A tryptophan on a strand of the target sat beside a loop rich in acidic residues, and that was the landmark of our site. The target was a DUF1877 domain-containing protein from Planctomycetota.

Here was its sequence: MGILSDFFIADPTRAPNYAGGDAFDAADQCQLKSITPLQAAQFLAVLRGREYDVDLLGEFQLITPEDAEEWTTTVPQDMLEGLARIGDVEITDIAAQFAQATAEELGWSPDDFAPIVADLSTLARRAAETGKEMYLWNSL

And here was our starting minibinder, 68 residues long: MKSKDPEIRRQGEASIRYIRREGEKHGLSEAAIERRVAAVELAMEQGLNRRMFRLYEAQLDSVIERRQ

The two are predicted to dock like this:
């Protein structure tokens, strides 16, 4: 069983209680696997037009307690905005760039990433429309 | 890079040794290994406990398993 990885949107006061999202709207979640904050930072590097640097990882702030059995980080606001701006014509190119950036960590193809990019873009646009922030939840 | 808490530092250094050993053993590139090492070092700097190190170790284990 791999690492559970949900991008989700929520008010900041609710986000620490995500816990797998049973009490959250399905439309406010994108449930993936194997995406740690390291991969999210690799995505951010792509969206910023830059090579990955560990300082990007530092922009994802852990918000769950140190003794919790799960990890939730913030997602930087400009990453949310960058995801929201992805139009249909850009999905293929961005998916290829996500695949390239994460090749040694994930080994997924651009075709694997295309629906993920589309789903994350939809989630980010929904966050903007509803005034919510984006977070990344992981569980082993 | 270091942590103020000696136990967190000890745990992070052990995690880094694990990542380097297993990454090299299974043929991960220097870049892939260093990305994970740097992630653990950042977590140590932020005072995060071994729980965060386990996340990066688990991902490495998944990468190694997939390469089987």
């Amino acid at each position: 069983m791999g690492i559970l990885s949900d991008f989700f949107i929520a008010d900041p006061t609710r986000a620490p209680n995500y816990a797998g999202g049973d009490a959250f709207d399905a439309a406010d979640q994108c449930q993936l696997k194997s995406i740690t904050p390291l991969q999210a930072a690799q995505f951010l590097a792509v969206l910023r037009g830059r090579e990955y640097d560990v300082d990007l990882l530092g922009e994802f702030q852990l918000i769950t307690p140190e003794d919790a059995e799960e990890w939730t980080t913030t997602v930087p606001q400009d990453m949310l905005e960058g995801l929201a701006r992805i139009g249909d014509v850009e999905i293929t190119d961005i998916a290829a760039q996500f695949a390239q950036a994460t090749a040694e960590e994930l080994g997924w193809s651009p075709d694997d990433f295309a629906p993920i990019v589309a789903d994350l873009s939809t989630l980010a646009r929904r966050a903007a429309e509803t005034g919510k922030e984006m977070y990344l939840w992981n569980s082993l | 890079m270091k942590s103020k808490d000696p136990e967190i530092r000890r745990q992070g250094e052990a995690s880094i040794r694990y990542i380097r050993r297993e990454g090299e053993k299974h043929g991960l590139s220097e870049a892939a290994i260093e990305r994970r090492v740097a992630a653990v070092e950042l977590a140590m700097e932020q005072g995060l406990n071994r729980r965060m190190f386990r996340l990066y170790e688990a991902q490495l284990d998944s990468v190694i398993e997939r390469r089987q």

Every structure and outcome here came from computation, with nothing measured at the bench. The binder's third helix lay against that tryptophan, the target's W71, while its second helix reached the target's E104 and E105. Each design edited the baseline, meaning the best binder so far.

We began with R36T, M52K and Q59L. The binder's R36 had formed a salt bridge with the target's E105, M52 had rested on W71, and Q59 had touched the target's T36 and hydrogen-bonded to Q39 and the S34 backbone. This design was predicted to outperform the start and became the baseline. The threonine only brushed the target's L38, the lysine lay against L62 and W71, and the leucine against T36 and Q39. Nonpolar packing may have helped, but no single edit could claim the credit.

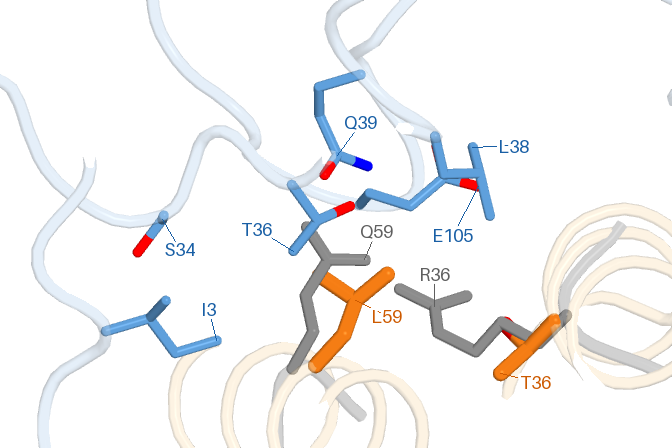
Q59L and R36T near the target's T36, L38, Q39 and E105, with old side chains gray, new ones orange and target residues blue. Only one of the repeated predictions is pictured each time, with dashes for its possible hydrogen bonds; a bond that most other predictions lack is treated as absent in the text.

Next came R51S, Y56F and V63T. R51 had touched the target's D67 and paired with E69, Y56 had grazed the patch around L38, and V63 had leaned on E105. Predicted affinity was preserved, and the baseline stayed. The serine hydrogen-bonded to the target's W71 through its own backbone, the phenylalanine still grazed its patch, and the threonine hydrogen-bonded to the E105 backbone. The lost salt bridge was apparently dispensable or compensated.

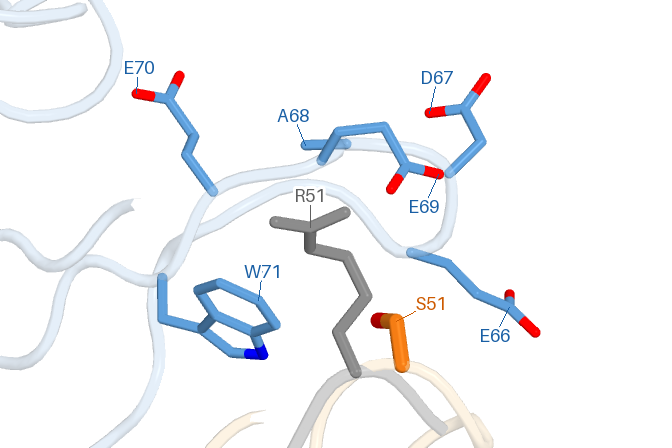
R51S beside the target's E66 through W71.

Then we tried S3Y, K52M and A58F. S3 had no lasting target contact, K52 touched the target's L62 and W71, and A58 sat against I3 and L140. Modelled binding held level, so none was kept. The tyrosine found no partner, the methionine retained only W71, and the phenylalanine kept alanine's neighbours, suggesting room for a ring there.

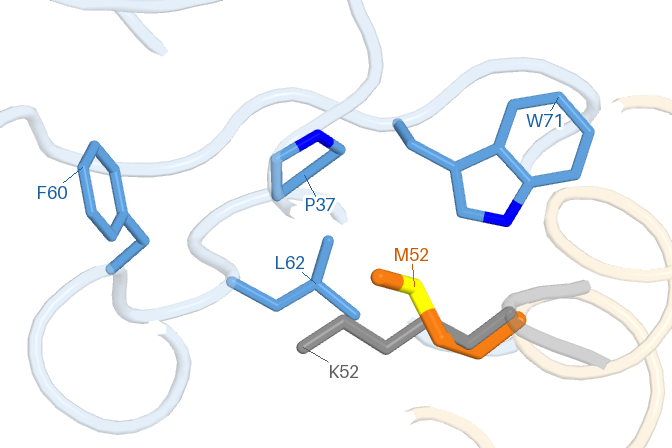
K52M near the target's L62 and W71.

A43L changed a second-helix alanine with no steady hold on the target. The design beat the baseline in predicted binding and replaced it. The leucine made no steady contact either, though the binder's K52 gained a hydrogen bond to the target's E66 backbone. Perhaps leucine helped settle the binder's helices.

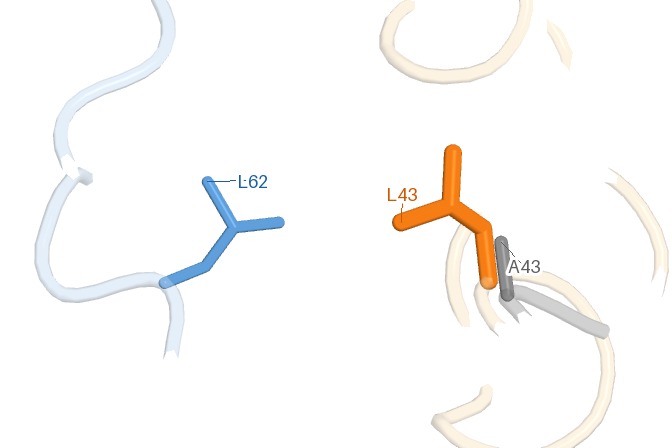
A43L with the target's L62.

A32K put lysine where alanine had nestled against the target's E104. It was predicted to reduce affinity sharply, and no reliable bound arrangement emerged. Lysine beside glutamate looked reasonable on paper, and we had no contacts to explain the loss.

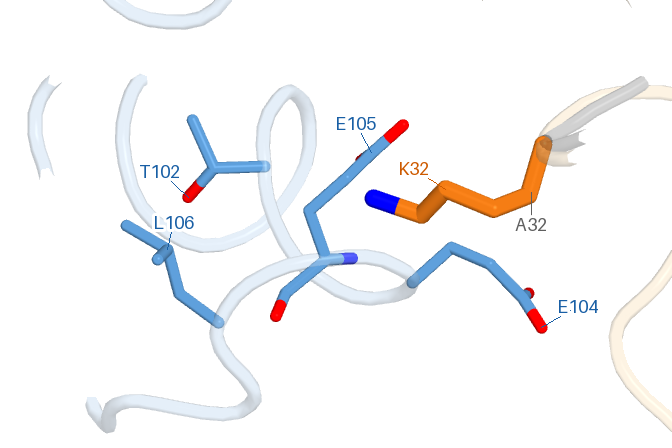
A32K laid onto the baseline's pose, near the target's E104 and E105.

T36L replaced the binder threonine that skimmed the target's L38. Computed binding was essentially unchanged. Leucine skimmed the same residue, and although the binder's Y56 now leaned on L38, the extra nonpolar bulk seemed to buy nothing.

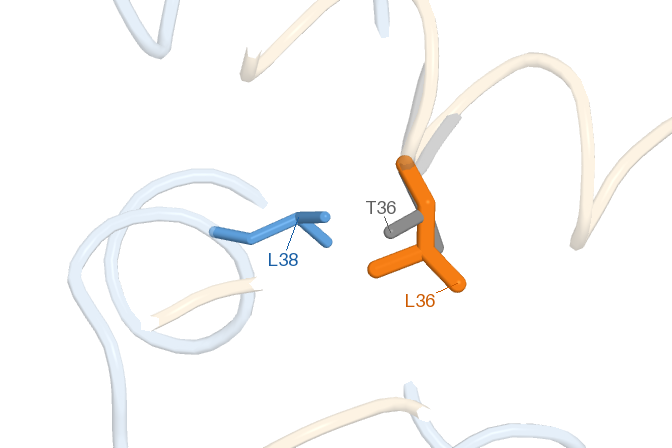
T36L beside the target's L38.

We then combined R35E, L42R and L55M. R35 had touched the target's L38 and Y52 and formed a salt bridge with E105, L42 had rested on L57, and L55 on T36, W71 and N138. This design fell far below the baseline in predicted binding, with no trustworthy placement on the target. Reversing one charge and putting another on a nonpolar contact were both plausible causes, but this design could not separate the edits.

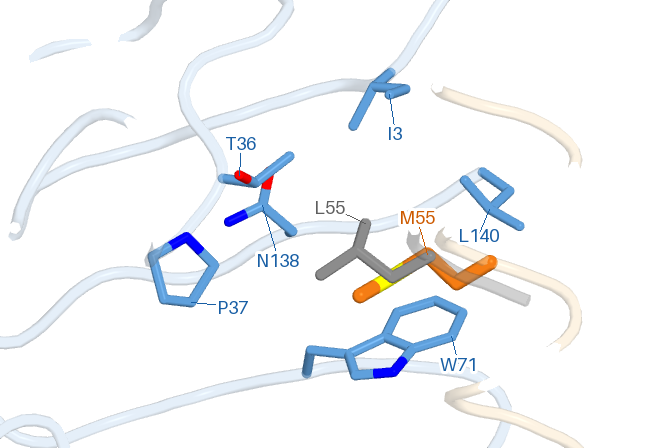
L55M laid onto the baseline's pose, near the target's T36, W71 and N138.

T36S trimmed the binder threonine at the fringe of the target's L38. It was predicted to preserve affinity. Serine remained at that fringe, while the binder's Y56 touched L38 and its R66 touched G107. With threonine, leucine and serine all comparable, this position looked peripheral.

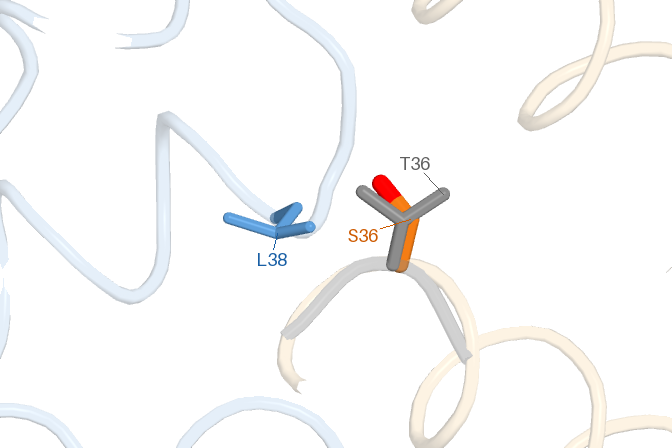
T36S beside the target's L38.

A32L returned to the alanine against the target's E104. Modelled binding stayed about level, so the baseline stood. Leucine reached both E104 and E105. Size alone was therefore unlikely to explain the lysine result, and charge may have mattered more.

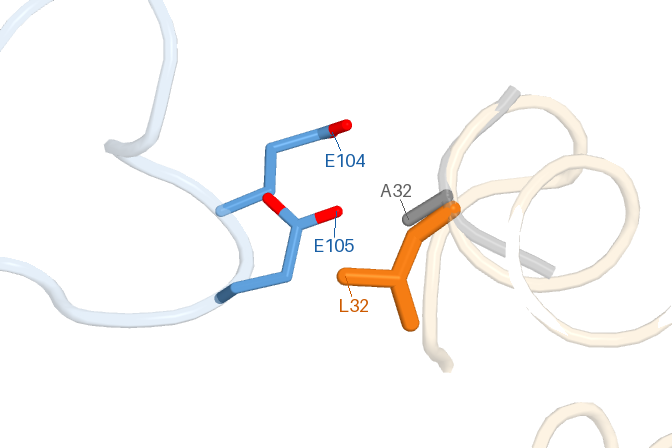
A32L beside the target's E104 and E105.

V63K swapped the valine lying against the target's E105. The design underperformed the baseline in predicted binding. Lysine touched E105 without forming a salt bridge. The binder's R35 lost the target's L38, and its R66 traded a backbone hydrogen bond at E104 for one at E105. Since threonine had been tolerated among other edits, a long, charged chain may have unsettled its neighbours.

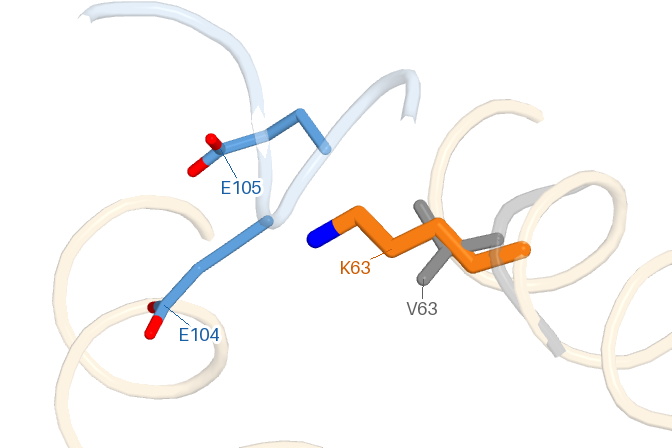
V63K beside the target's E104 and E105.

Q46N, L59F and R66T went in together. Q46 had no steady partner, L59 lay on the target's T36 and Q39, and R66 touched L106 and hydrogen-bonded to the backbones of E104 and L106. The combination was predicted to reduce affinity. Phenylalanine extended to the target's I3, E105 and L106, but neither asparagine nor threonine engaged, and the binder's K52 lost its bond to the E66 backbone. Lost hydrogen bonds may have outweighed the added packing, though no edit was isolated.

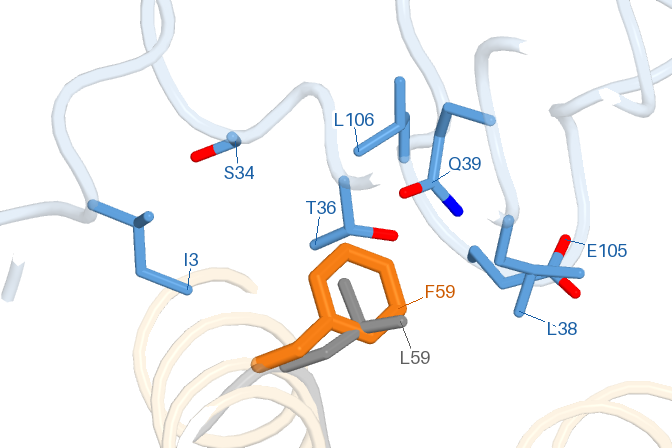
L59F among the target's I3, T36, Q39, E105 and L106.

K52L replaced a lysine that by now touched the target's L62, E66 and W71 and hydrogen-bonded to the backbones of P65, E66, A68, E70 and W71. Computed binding weakened. Leucine kept L62 and W71 but lost the hydrogen bonds, even as the binder's N49 and R51 picked up E66 and E69. Lysine's ammonium group probably suited the loop's carbonyl oxygens. Methionine had been tolerated earlier, but alongside other edits and before those bonds appeared.

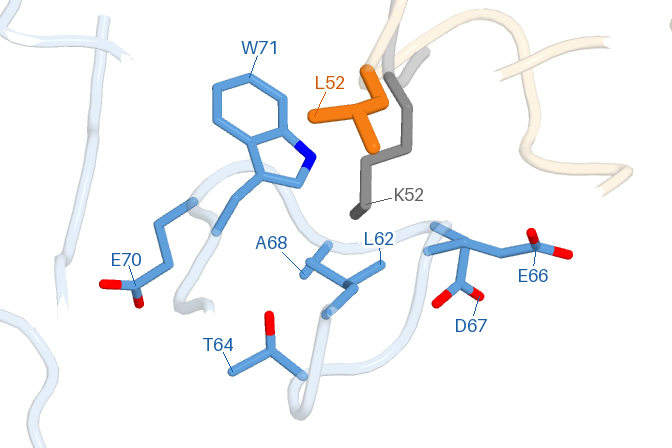
K52L beside the target's L62, E66, A68, E70 and W71.

L43V shortened the binder leucine that had no steady target contact. The design trailed the baseline in predicted binding. Valine also lacked a partner, and the binder's N49 gained a bond to the target's E66 backbone, so contacts did not explain the drop. Leucine's advantage over both alanine and valine may have come from its longer reach within the binder.

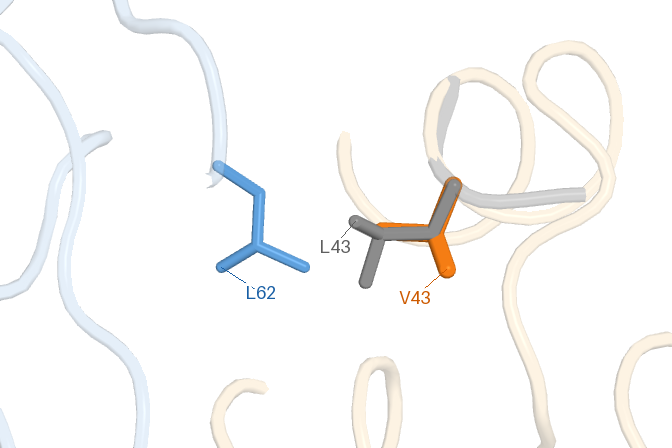
L43V with the target's L62.

L55T altered the leucine seated against the target's T36, W71 and N138. It was predicted to cut affinity severely. Threonine touched I3 and W71, even hydrogen-bonding to W71, but left T36 and N138, while the binder's K52 loosened its grip on the loop. A small polar side chain probably filled this space poorly.

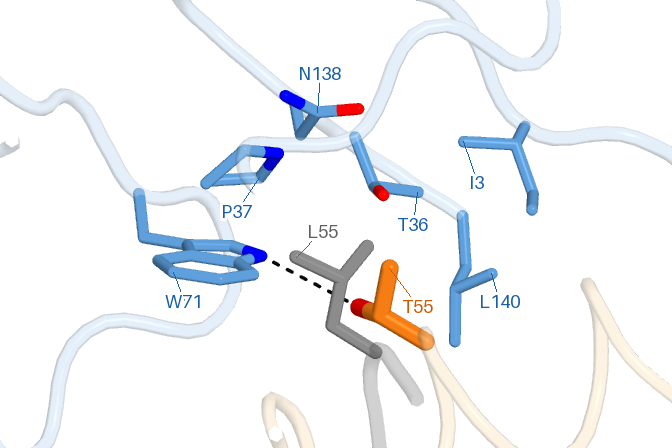
L55T among the target's I3, T36, W71 and N138.

L55W put tryptophan in that same seat by the target's T36, W71 and N138. Modelled binding dropped steeply. The ring spread across I3, E70, W71, N138, S139 and L140 but missed T36, and the binder's K52 lost its bonds to P65 and W71. Broader contact apparently could not substitute for a leucine-sized fit.

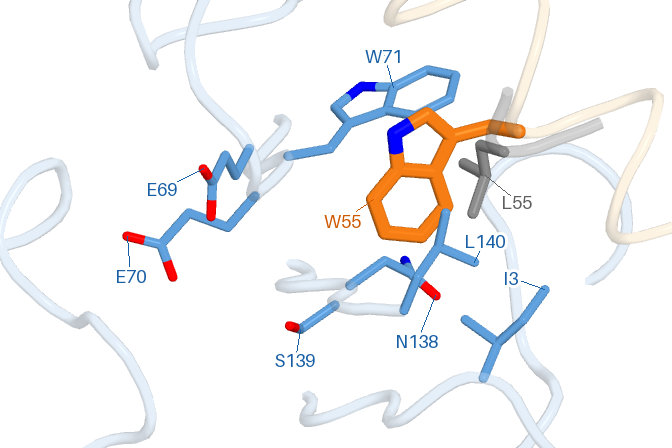
L55W among the target's I3, E70, W71, N138 and L140.

R35E, now alone, replaced the arginine that touched the target's L38 and Y52 and paired with E105. The design fell far short of the baseline in predicted binding, with no dependable bound structure. Glutamate probably turned attraction to E105 into repulsion. This edit could thus have accounted for the earlier triple's result, leaving L42R and L55M unjudged.

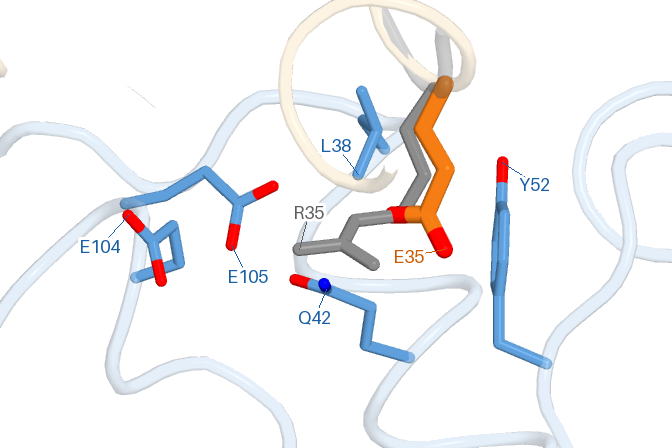
R35E laid onto the baseline's pose, near the target's L38, Y52 and E105.

Y56L replaced the tyrosine that lightly touched the target's T36, P37, L38 and L57. It was predicted to reduce affinity greatly. Leucine grazed only L38, and the binder's K52 lost its backbone bond to W71. Such light contacts hardly explained the size of the loss, but phenylalanine's earlier tolerance suggested that an aromatic ring helped support the interface.

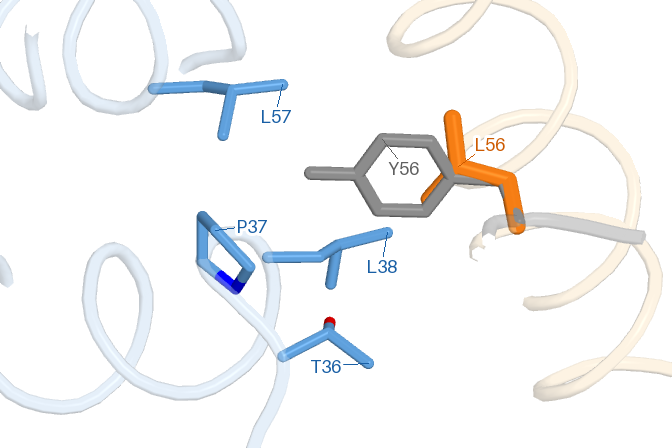
Y56L near the target's T36, P37, L38 and L57.

The best design overall carried R36T, A43L, M52K and Q59L. It was predicted to bind far better than the start, with a confidently modelled interface.

Its sequence was: MKSKDPEIRRQGEASIRYIRREGEKHGLSEAAIERTVAAVELLMEQGLNRRKFRLYEALLDSVIERRQ

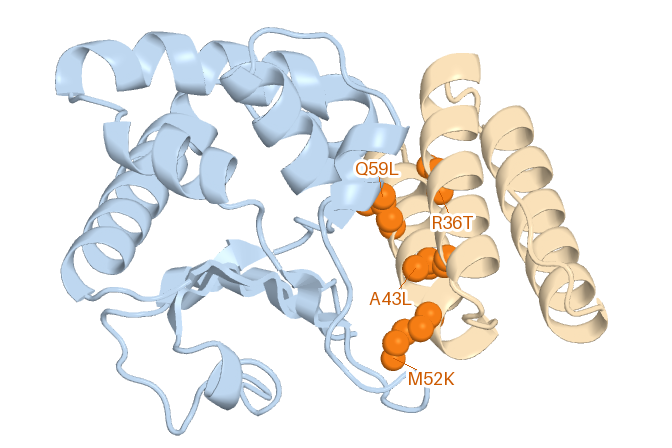
The final complex, with the target pale blue, the binder pale orange and side chains differing from the start as orange spheres.

So what did this target want? The predictions favored leucine at binder position 55 against the target's W71, lysine at 52 to meet the adjoining loop's backbone, and arginine at 35 to pair with E105. They also favored an aromatic ring at 56 and leucine at 43, despite little or no direct contact. Leucine at 59 and arginine at 66 belonged to the best interface, though neither was tested alone, and position 36 accepted varied uncharged residues.

The predictions argued against an acid at binder position 35, a much smaller or larger residue at 55, leucine at 52 or 56, and valine at 43. They also disfavored lysine at 32 or 63, where a neighbouring target glutamate was not enough to make a positive charge useful.